The surface this binder covers on thioredoxin-dependent peroxiredoxin, from Gammaproteobacteria, is a patchwork of short strands, loops and the flanks of two helices. It is rich in glutamines and charged side chains, with a few hydrophobic residues and some accessible backbone among them.

Target sequence: MGIFSSSLASELDIGIQAPQFELSDQVETVHELKDYLGKWVVIYFYPKDDTPGCIKEACAFRDDIATLQNLDVQVIGISVDTTESHGKFADKYSLQFPLLADIGGKVASSYGSLTKLGPLKLAKRHTFIIDSEGKLAKIYRSVKPATHSDEIIAEIKKLQN

The starting design, a 93-residue minibinder: MEEKRAELERAVRELAELARRFPGINQYYLQTLLNYVRAIERALDRGNRARVRALSRRLEKLVEAQPRIYPATFDPEIDRAARRIIEIVRELE

Backbone model:
Amino acid sequence: MGIFSSSLASELDIGIQAPQFELSDQVETVHELKDYLGKWVVIYFYPKDDTPGCIKEACAFRDDIATLQNLDVQVIGISVDTTESHGKFADKYSLQFPLLADIGGKVASSYGSLTKLGPLKLAKRHTFIIDSEGKLAKIYRSVKPATHSDEIIAEIKKLQN
Amino acid sequence: MEEKRAELERAVRELAELARRFPGINQYYLQTLLNYVRAIERALDRGNRARVRALSRRLEKLVEAQPRIYPATFDPEIDRAARRIIEIVRELE
């Protein structure tokens, strides 16, 4: 297998290294993907804080935190909203996982998860499971917010076996 | 100020020690709490008292939500240690 074939189209494939990031969370703590080596990571992109689908998705992950912890999984939410907006969202719904501020949408773009509507940039509702070595293990591009956390848990149990 | 910040650091260390002794501690909560404290310390270093007060209010909401949102992982000793941290932070505002 040629070493250049998987990177030719700049598209993400299972088994490649997930795109790196360096983004601030809701209290301005900086996170990089490499900080989570040794753990499974679930990155979920979402369009906008405090909107109905995004609330359902975030709260579902929140309610499953004990199960996710037992699987040694880190959930990370990413949108183009500011750290201040993330703070309000996290406080309102008692979210206890990082919400990263992807100002300008560059990280969403590197994951193929950015929608542009004229000057408006929003992250698409995509989810990426990243294994403990930082490699993409599963990609979801059609997400149902209310049931997605259960779907992720089931998939991680399968992938870890 | 210096004495109170040293007291804050001791309270954080005590919380971390308690957490190591309790299997099943909610690690998401612990990490989030510690990140809030670090953000407060950065705000103190910059002399941004309004930011310290805002972060203090947010830390209080985080701690008060634990028994309501996560009753299965709630631990009274961890809660007392977290509330001790809140008290110290309020004196630093």

Every structure here is computed, and every verdict on binding comes from a prediction about the interface rather than a measurement.

At the start, the binder's second helix sets Y28 against target I65 and F97, and Y36 and A39 against target V27. Its third helix passes over target G87, D91 and Q96, and the loop that follows brings Y70 to target R62. Each variant makes one or two replacements in the binder and is compared with the baseline, the best design so far.

Is the variant with Y28M and R58Y worse at binding than the baseline?

Prediction: Yes, far worse. Methionine keeps the packing of binder Y28 but has no hydroxyl to hydrogen bond with the backbone of target V73 and V75. On the third helix, Y58 still lies against target G87 and D91, but gives up arginine's salt bridge to D91 and its bond to the Q26 backbone. Binder I25 and Q27 also let go of target Q69. This pair alone cannot tell us which replacement is responsible.

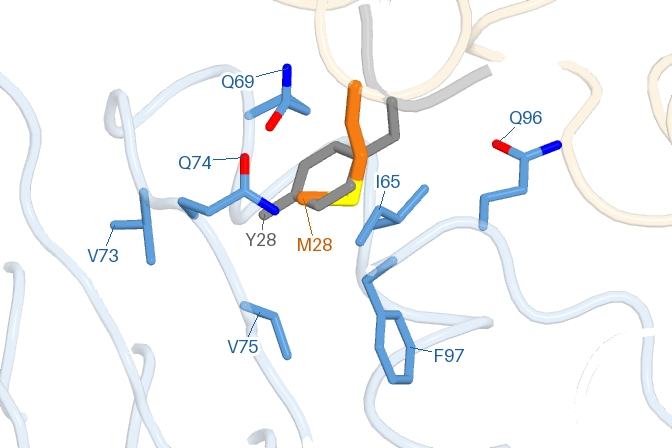
Y28M among target I65, Q69, V73, V75 and F97, with the old side chain gray, the new one orange and target residues blue. The close-ups each come from a single predicted structure, whose polar contacts are dashed; a bond that most other predictions lack is treated as absent in the text.

Do Y29S and Y70L leave binding unchanged?

Prediction: No, binding goes down. On the second helix, the small S29 hardly reaches target Q96, where tyrosine rested. In the loop, L70 still meets target R62 and Q96 but loses I65 and the hydrogen bond to the R62 backbone. Removing either ring could account for the decline, which comes despite new hydrogen bonds from binder N26 and N35.

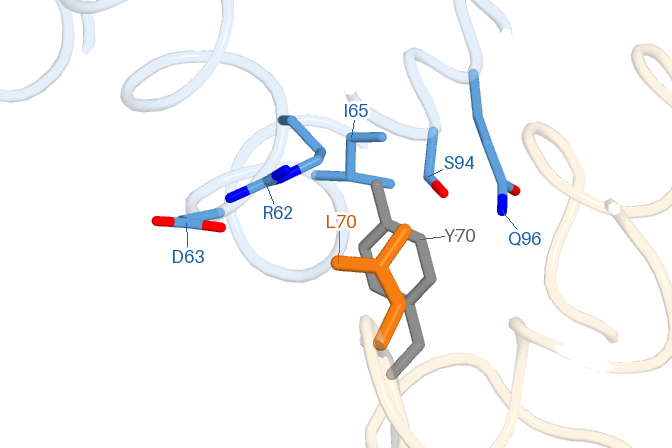
Y70L beside target R62, I65 and Q96.

How does the variant with Y29W and L62M compare with the baseline?

Prediction: It probably underperforms. Binder Y29 and L62, on the second and third helices, both rest against target Q96, whereas tryptophan and methionine only graze it. Binder Y70 loses its packing there too. A looser fit around this glutamine is a plausible cause, and the larger ring at position 29 brings no extra contact.

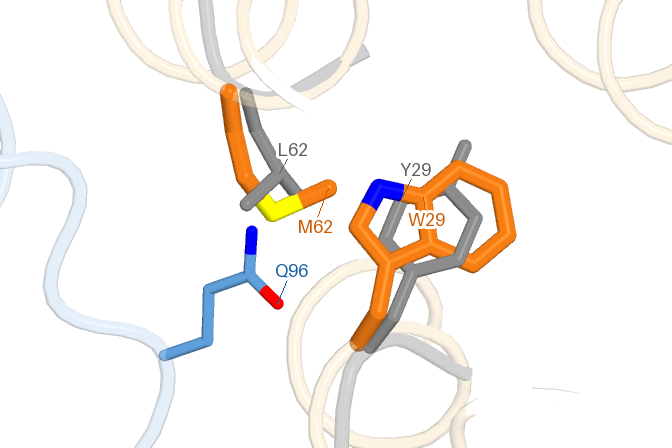
L62M and Y29W around target Q96.

Will Y28M alone let the binder engage the target more strongly?

Prediction: No, far less strongly. The variant cannot be placed on the target with confidence, so its contacts are unknown. The original tyrosine combines a ring lying against target I65, Q69, Q74, Q96 and F97 with hydrogen bonds to the V73 and V75 backbone, and a flexible, nonpolar methionine probably cannot do both jobs. Y28M is enough for a large loss even without R58Y.

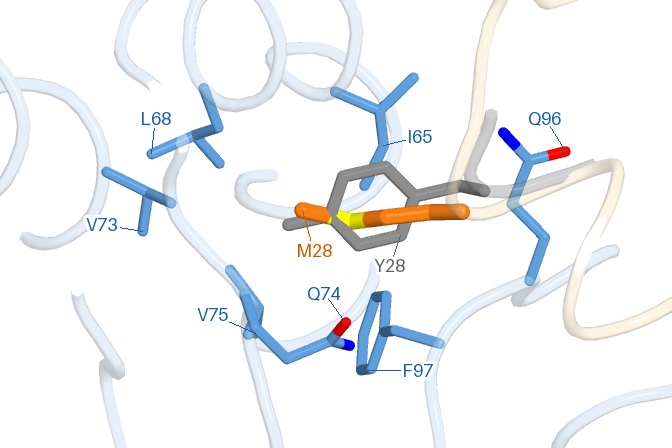
Y28M with target I65, L68, V73, V75 and F97.

Does the variant with N35H and Y70K show enhanced affinity over the baseline?

Prediction: No, affinity is diminished. H35, on the second helix, leans on target T29 as asparagine did. K70 keeps a hydrogen bond to the backbone of target R62 but loses the ring's packing against R62, I65 and Q96. The visible change is at position 70, although histidine may share the blame.

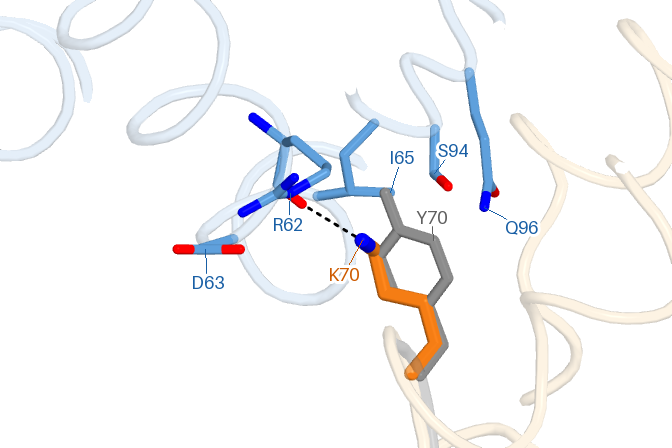
Y70K near target R62, I65 and Q96.

Is binding worse than the baseline's with N26Y and Y28M together?

Prediction: Yes, much worse. Binder N26, in the loop before the second helix, only brushes the target, and tyrosine there finds no lasting partner. M28 again lacks the bonds to target V73 and V75, while binder Q27 loses its hold on target Q69. Given its effect alone, Y28M is the likely main cause.

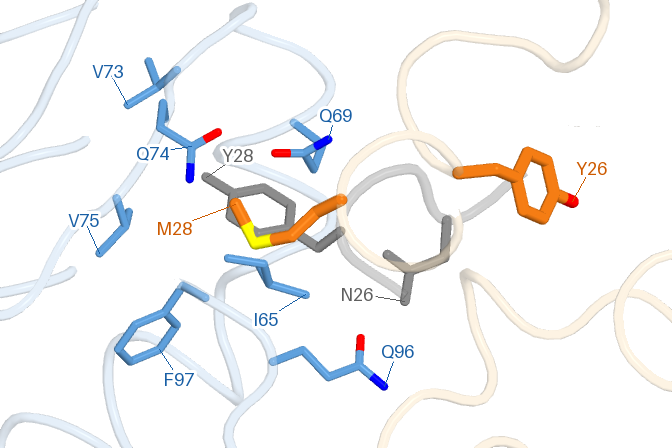
Y28M and N26Y with target I65, Q69, V73, V75 and Q96.

Does K61R leave binding where it was?

Prediction: No, binding rises sharply. Lysine at this third-helix position has no steady contact with the target, but arginine forms a salt bridge with target D91. Its longer reach and broad guanidinium group, which can offer a carboxylate two hydrogen bonds, probably make the difference. Binder R46 also gains a salt bridge to target E28, while the hydrogen bonds from binder Y36 to target D91 and binder R58 to target Q26 disappear. K61R is carried forward into the baseline.

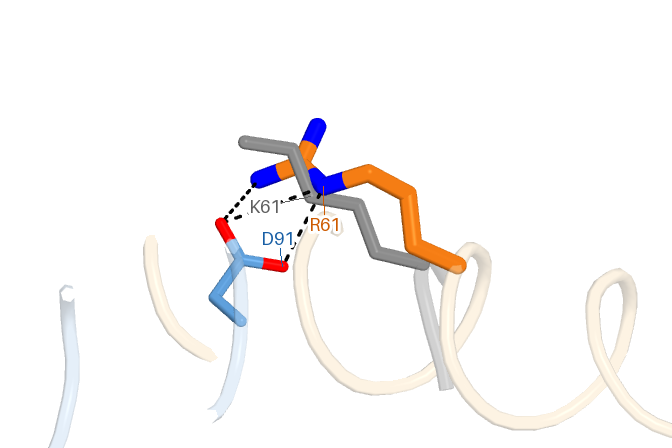
K61R beside target D91.

How does Y70V fare against this new baseline?

Prediction: It probably matches it. Binder Y70 covers target R62, I65 and Q96, whereas the short valine just skims Q96. The contacts do not explain why that costs so little. The result does caution against blaming position 70 for the earlier losses, which involved second replacements and a different baseline. Tyrosine stays.

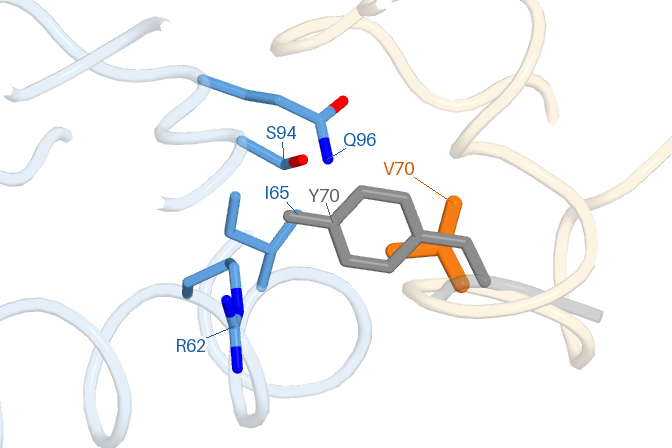
Y70V with target R62, I65, S94 and Q96.

Will L62R give the binder a stronger hold on the target?

Prediction: No, a far weaker one. Binder L62 sits against target Q96, and arginine keeps that contact, adds a hydrogen bond to it and reaches S94. Other hydrogen bonds appear too, but binder N35, R46 and Q66 lose interactions with target T29, E28 and Q96, respectively. Accommodating a long, charged side chain here may shift the interface at a cost greater than the local gain.

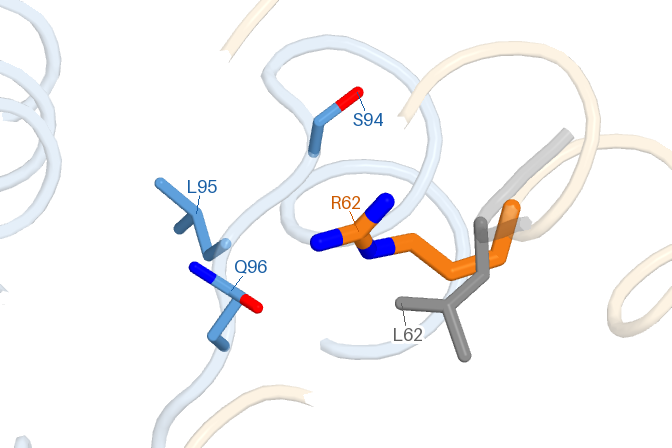
L62R next to target S94, L95 and Q96.

Do R58Y and I69L enhance affinity over the baseline?

Prediction: Yes, affinity is enhanced. In this baseline, binder R58 forms a salt bridge with target E84. Tyrosine gives that up but stays against G87 and D91, and binder R61 now packs against D91 as well as pairing with its charge. Glycine has no side chain, so target G87 may leave a flat patch of helix that suits a ring. L69, late in the third helix, touches target R62 as isoleucine did. The credit cannot be divided, and both replacements join K61R in the baseline.

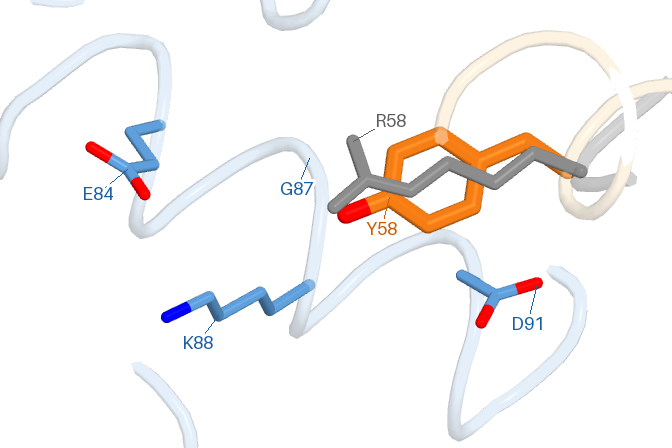
R58Y with target E84, G87, K88 and D91.

Is the variant with N26E and Y58R a poorer binder than the baseline?

Prediction: Yes, far poorer. E26 loses asparagine's faint contact with target I65 and Q69, and its neighbors I25 and Q27 lose their backbone hydrogen bonds to Q69. The restored R58 lies against target G87 and D91 and bonds to the Q26 backbone. Glutamate may unsettle the binder's loop, but its effect cannot be separated from the removal of the ring.

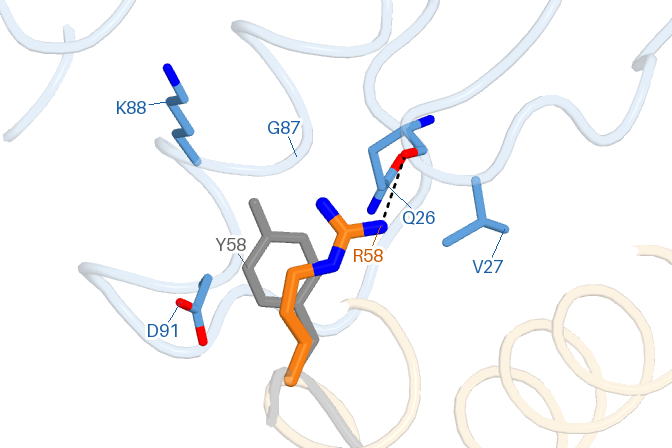
Y58R near target Q26, G87 and D91.

Is binding unchanged by G24Y and L55Y?

Prediction: No, it falls steeply. Binder G24 lightly touches target Q69, while Y24 makes no stable contact. On the third helix, Y55 meets target V27 more fully than leucine did, but binder L69 comes away from target R62. These contacts hardly explain so large a drop. The loop may need glycine's backbone freedom, or either new ring may crowd its surroundings.

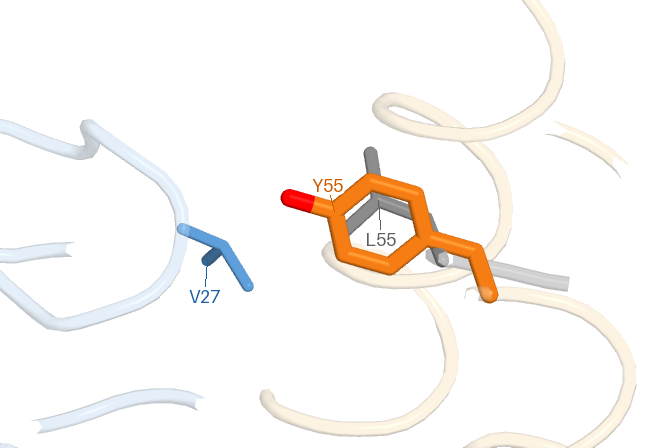
L55Y beside target V27.

How do N26W and Y28N affect the binder relative to the baseline?

Prediction: It probably underperforms by a wide margin. W26 finds no steady partner. N28 bonds to the backbone of target Q96, but loses tyrosine's bonds to V73 and V75 and its packing against Q74 and F97. Binder I25 and Q27 again release target Q69. Tryptophan may contribute, but asparagine appears too short to stand in for tyrosine, polar though it is.

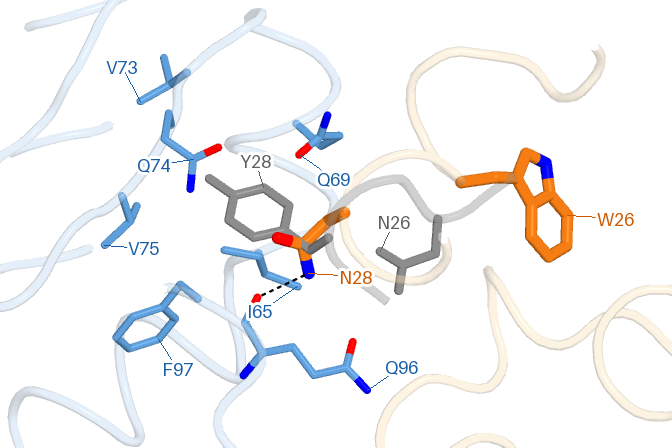
Y28N and N26W with target Q69, V73, V75, Q96 and F97.

Will Y58D let the binder engage the target more strongly?

Prediction: No, much less strongly. The ring that covered target G87 and D91 is gone, and no reliable bound arrangement emerges. Aspartate offers little packing surface and would put a negative charge near target D91, so repulsion is a reasonable suspicion.

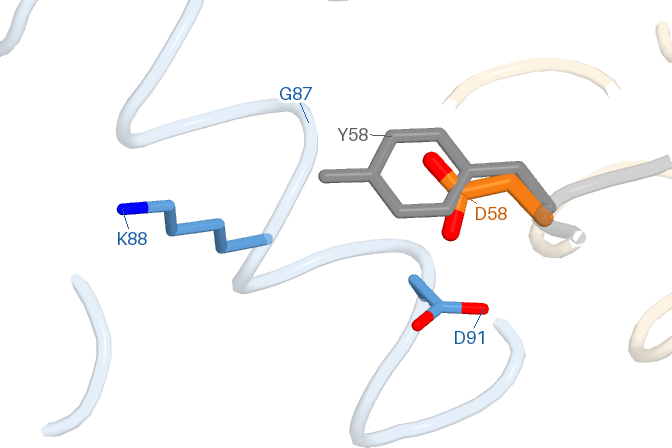
Y58D near target G87, K88 and D91, with the variant laid onto the earlier design's pose.

Does the Y58K variant show higher affinity than the baseline?

Prediction: No, far lower. Its position on the target is also too uncertain to read contacts from. Lysine might seem a natural partner for target D91, yet it fails as aspartate does. Tyrosine and arginine both pack against G87 and D91 and both have flat groups, which suggests that shape matters more than charge here.

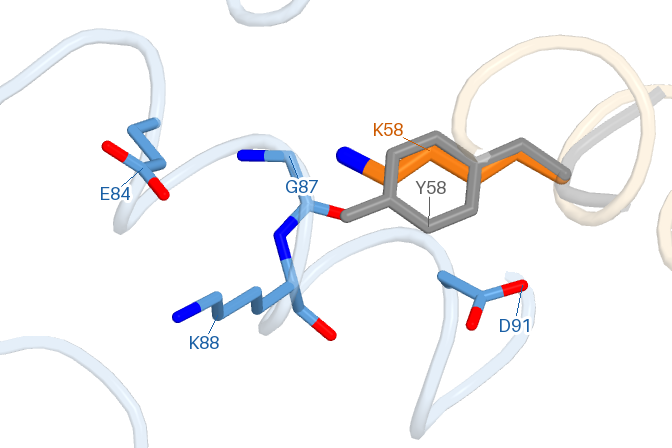
Y58K near target E84, G87 and D91, with the variant laid onto the earlier design's pose.

Do R46K and L62R make binding worse than the baseline's?

Prediction: Yes, far worse. On the second helix, the shorter K46 loses arginine's salt bridge to target E28. Binder R62 scarcely meets target Q96, where leucine packed, and binder Q66 loses its hydrogen bond to that residue. L62R was costly by itself in an earlier baseline, so the share due to R46K is unclear.

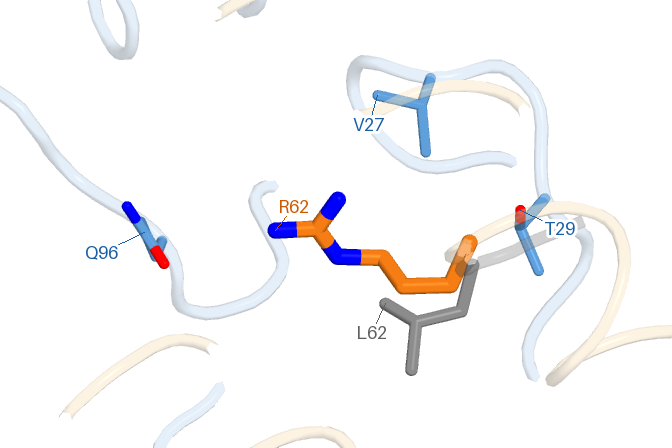
L62R with target V27, T29 and Q96, with the old binder laid onto the new pose.

Does Q27F leave binding unchanged?

Prediction: No, binding goes down. At the start of the second helix, F27 keeps both the packing and the backbone hydrogen bond that glutamine made with target Q69. Binder Q31 gains hydrogen bonds to the target's Y36 and Q74, while binder L69 loses contact with target R62. The contacts give no clear explanation, though a hydrophobic ring may be less comfortable than an amide in these polar surroundings.

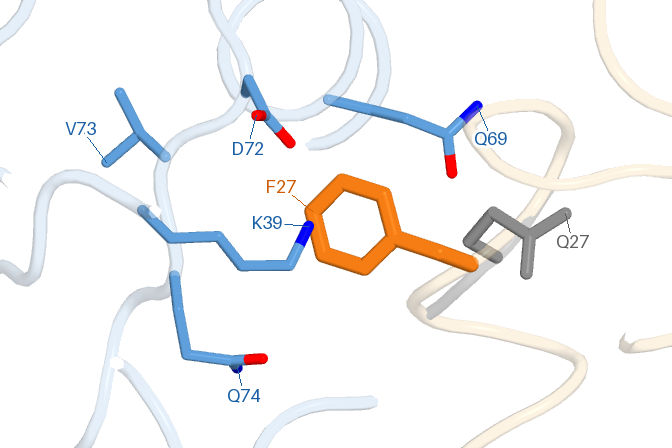
Q27F beside target Q69, D72, V73 and Q74.

The best design overall carries R58Y, K61R and I69L. It is predicted to bind far better than the starting design, and its interface is modelled with confidence.

Final sequence: MEEKRAELERAVRELAELARRFPGINQYYLQTLLNYVRAIERALDRGNRARVRALSRYLERLVEAQPRLYPATFDPEIDRAARRIIEIVRELE

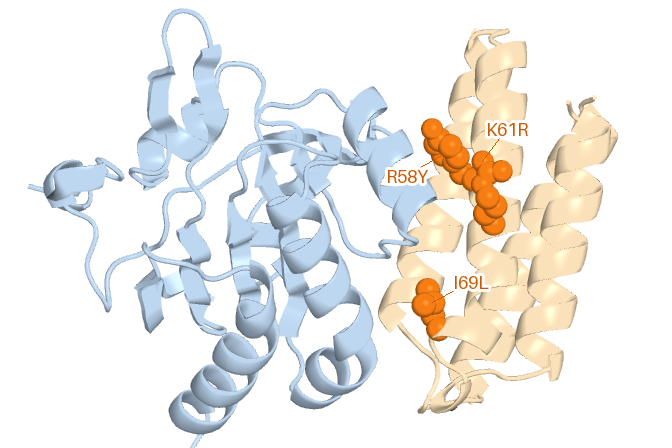
The whole final complex, with the target pale blue, the binder pale orange and the side chains from R58Y, K61R and I69L as orange spheres.

The predictions favor a tyrosine at binder position 28, with its ring against target I65, Q69, Q74 and F97 and its hydroxyl within reach of the V73 and V75 backbone. At target G87 and D91, they favor arginine over lysine at binder position 61 for a salt bridge, and a flat side chain at 58. Tyrosine does best there, in combination with leucine at 69, while aspartate and lysine are to be avoided.

Against target Q96, the predictions prefer leucine at binder position 62 and strongly disfavor arginine. Variants that replace binder Y29, N35 or R46, or put aromatic or acidic residues into the loop at 24 and 26, also fare worse, though always with a second replacement present. Binder position 27 does better with glutamine than phenylalanine, and position 70 can accept valine. Around these sites, the favored design keeps the backbone of I25 and Q27 bonded to target Q69, Y36 and A39 against target V27, and R46 paired with target E28.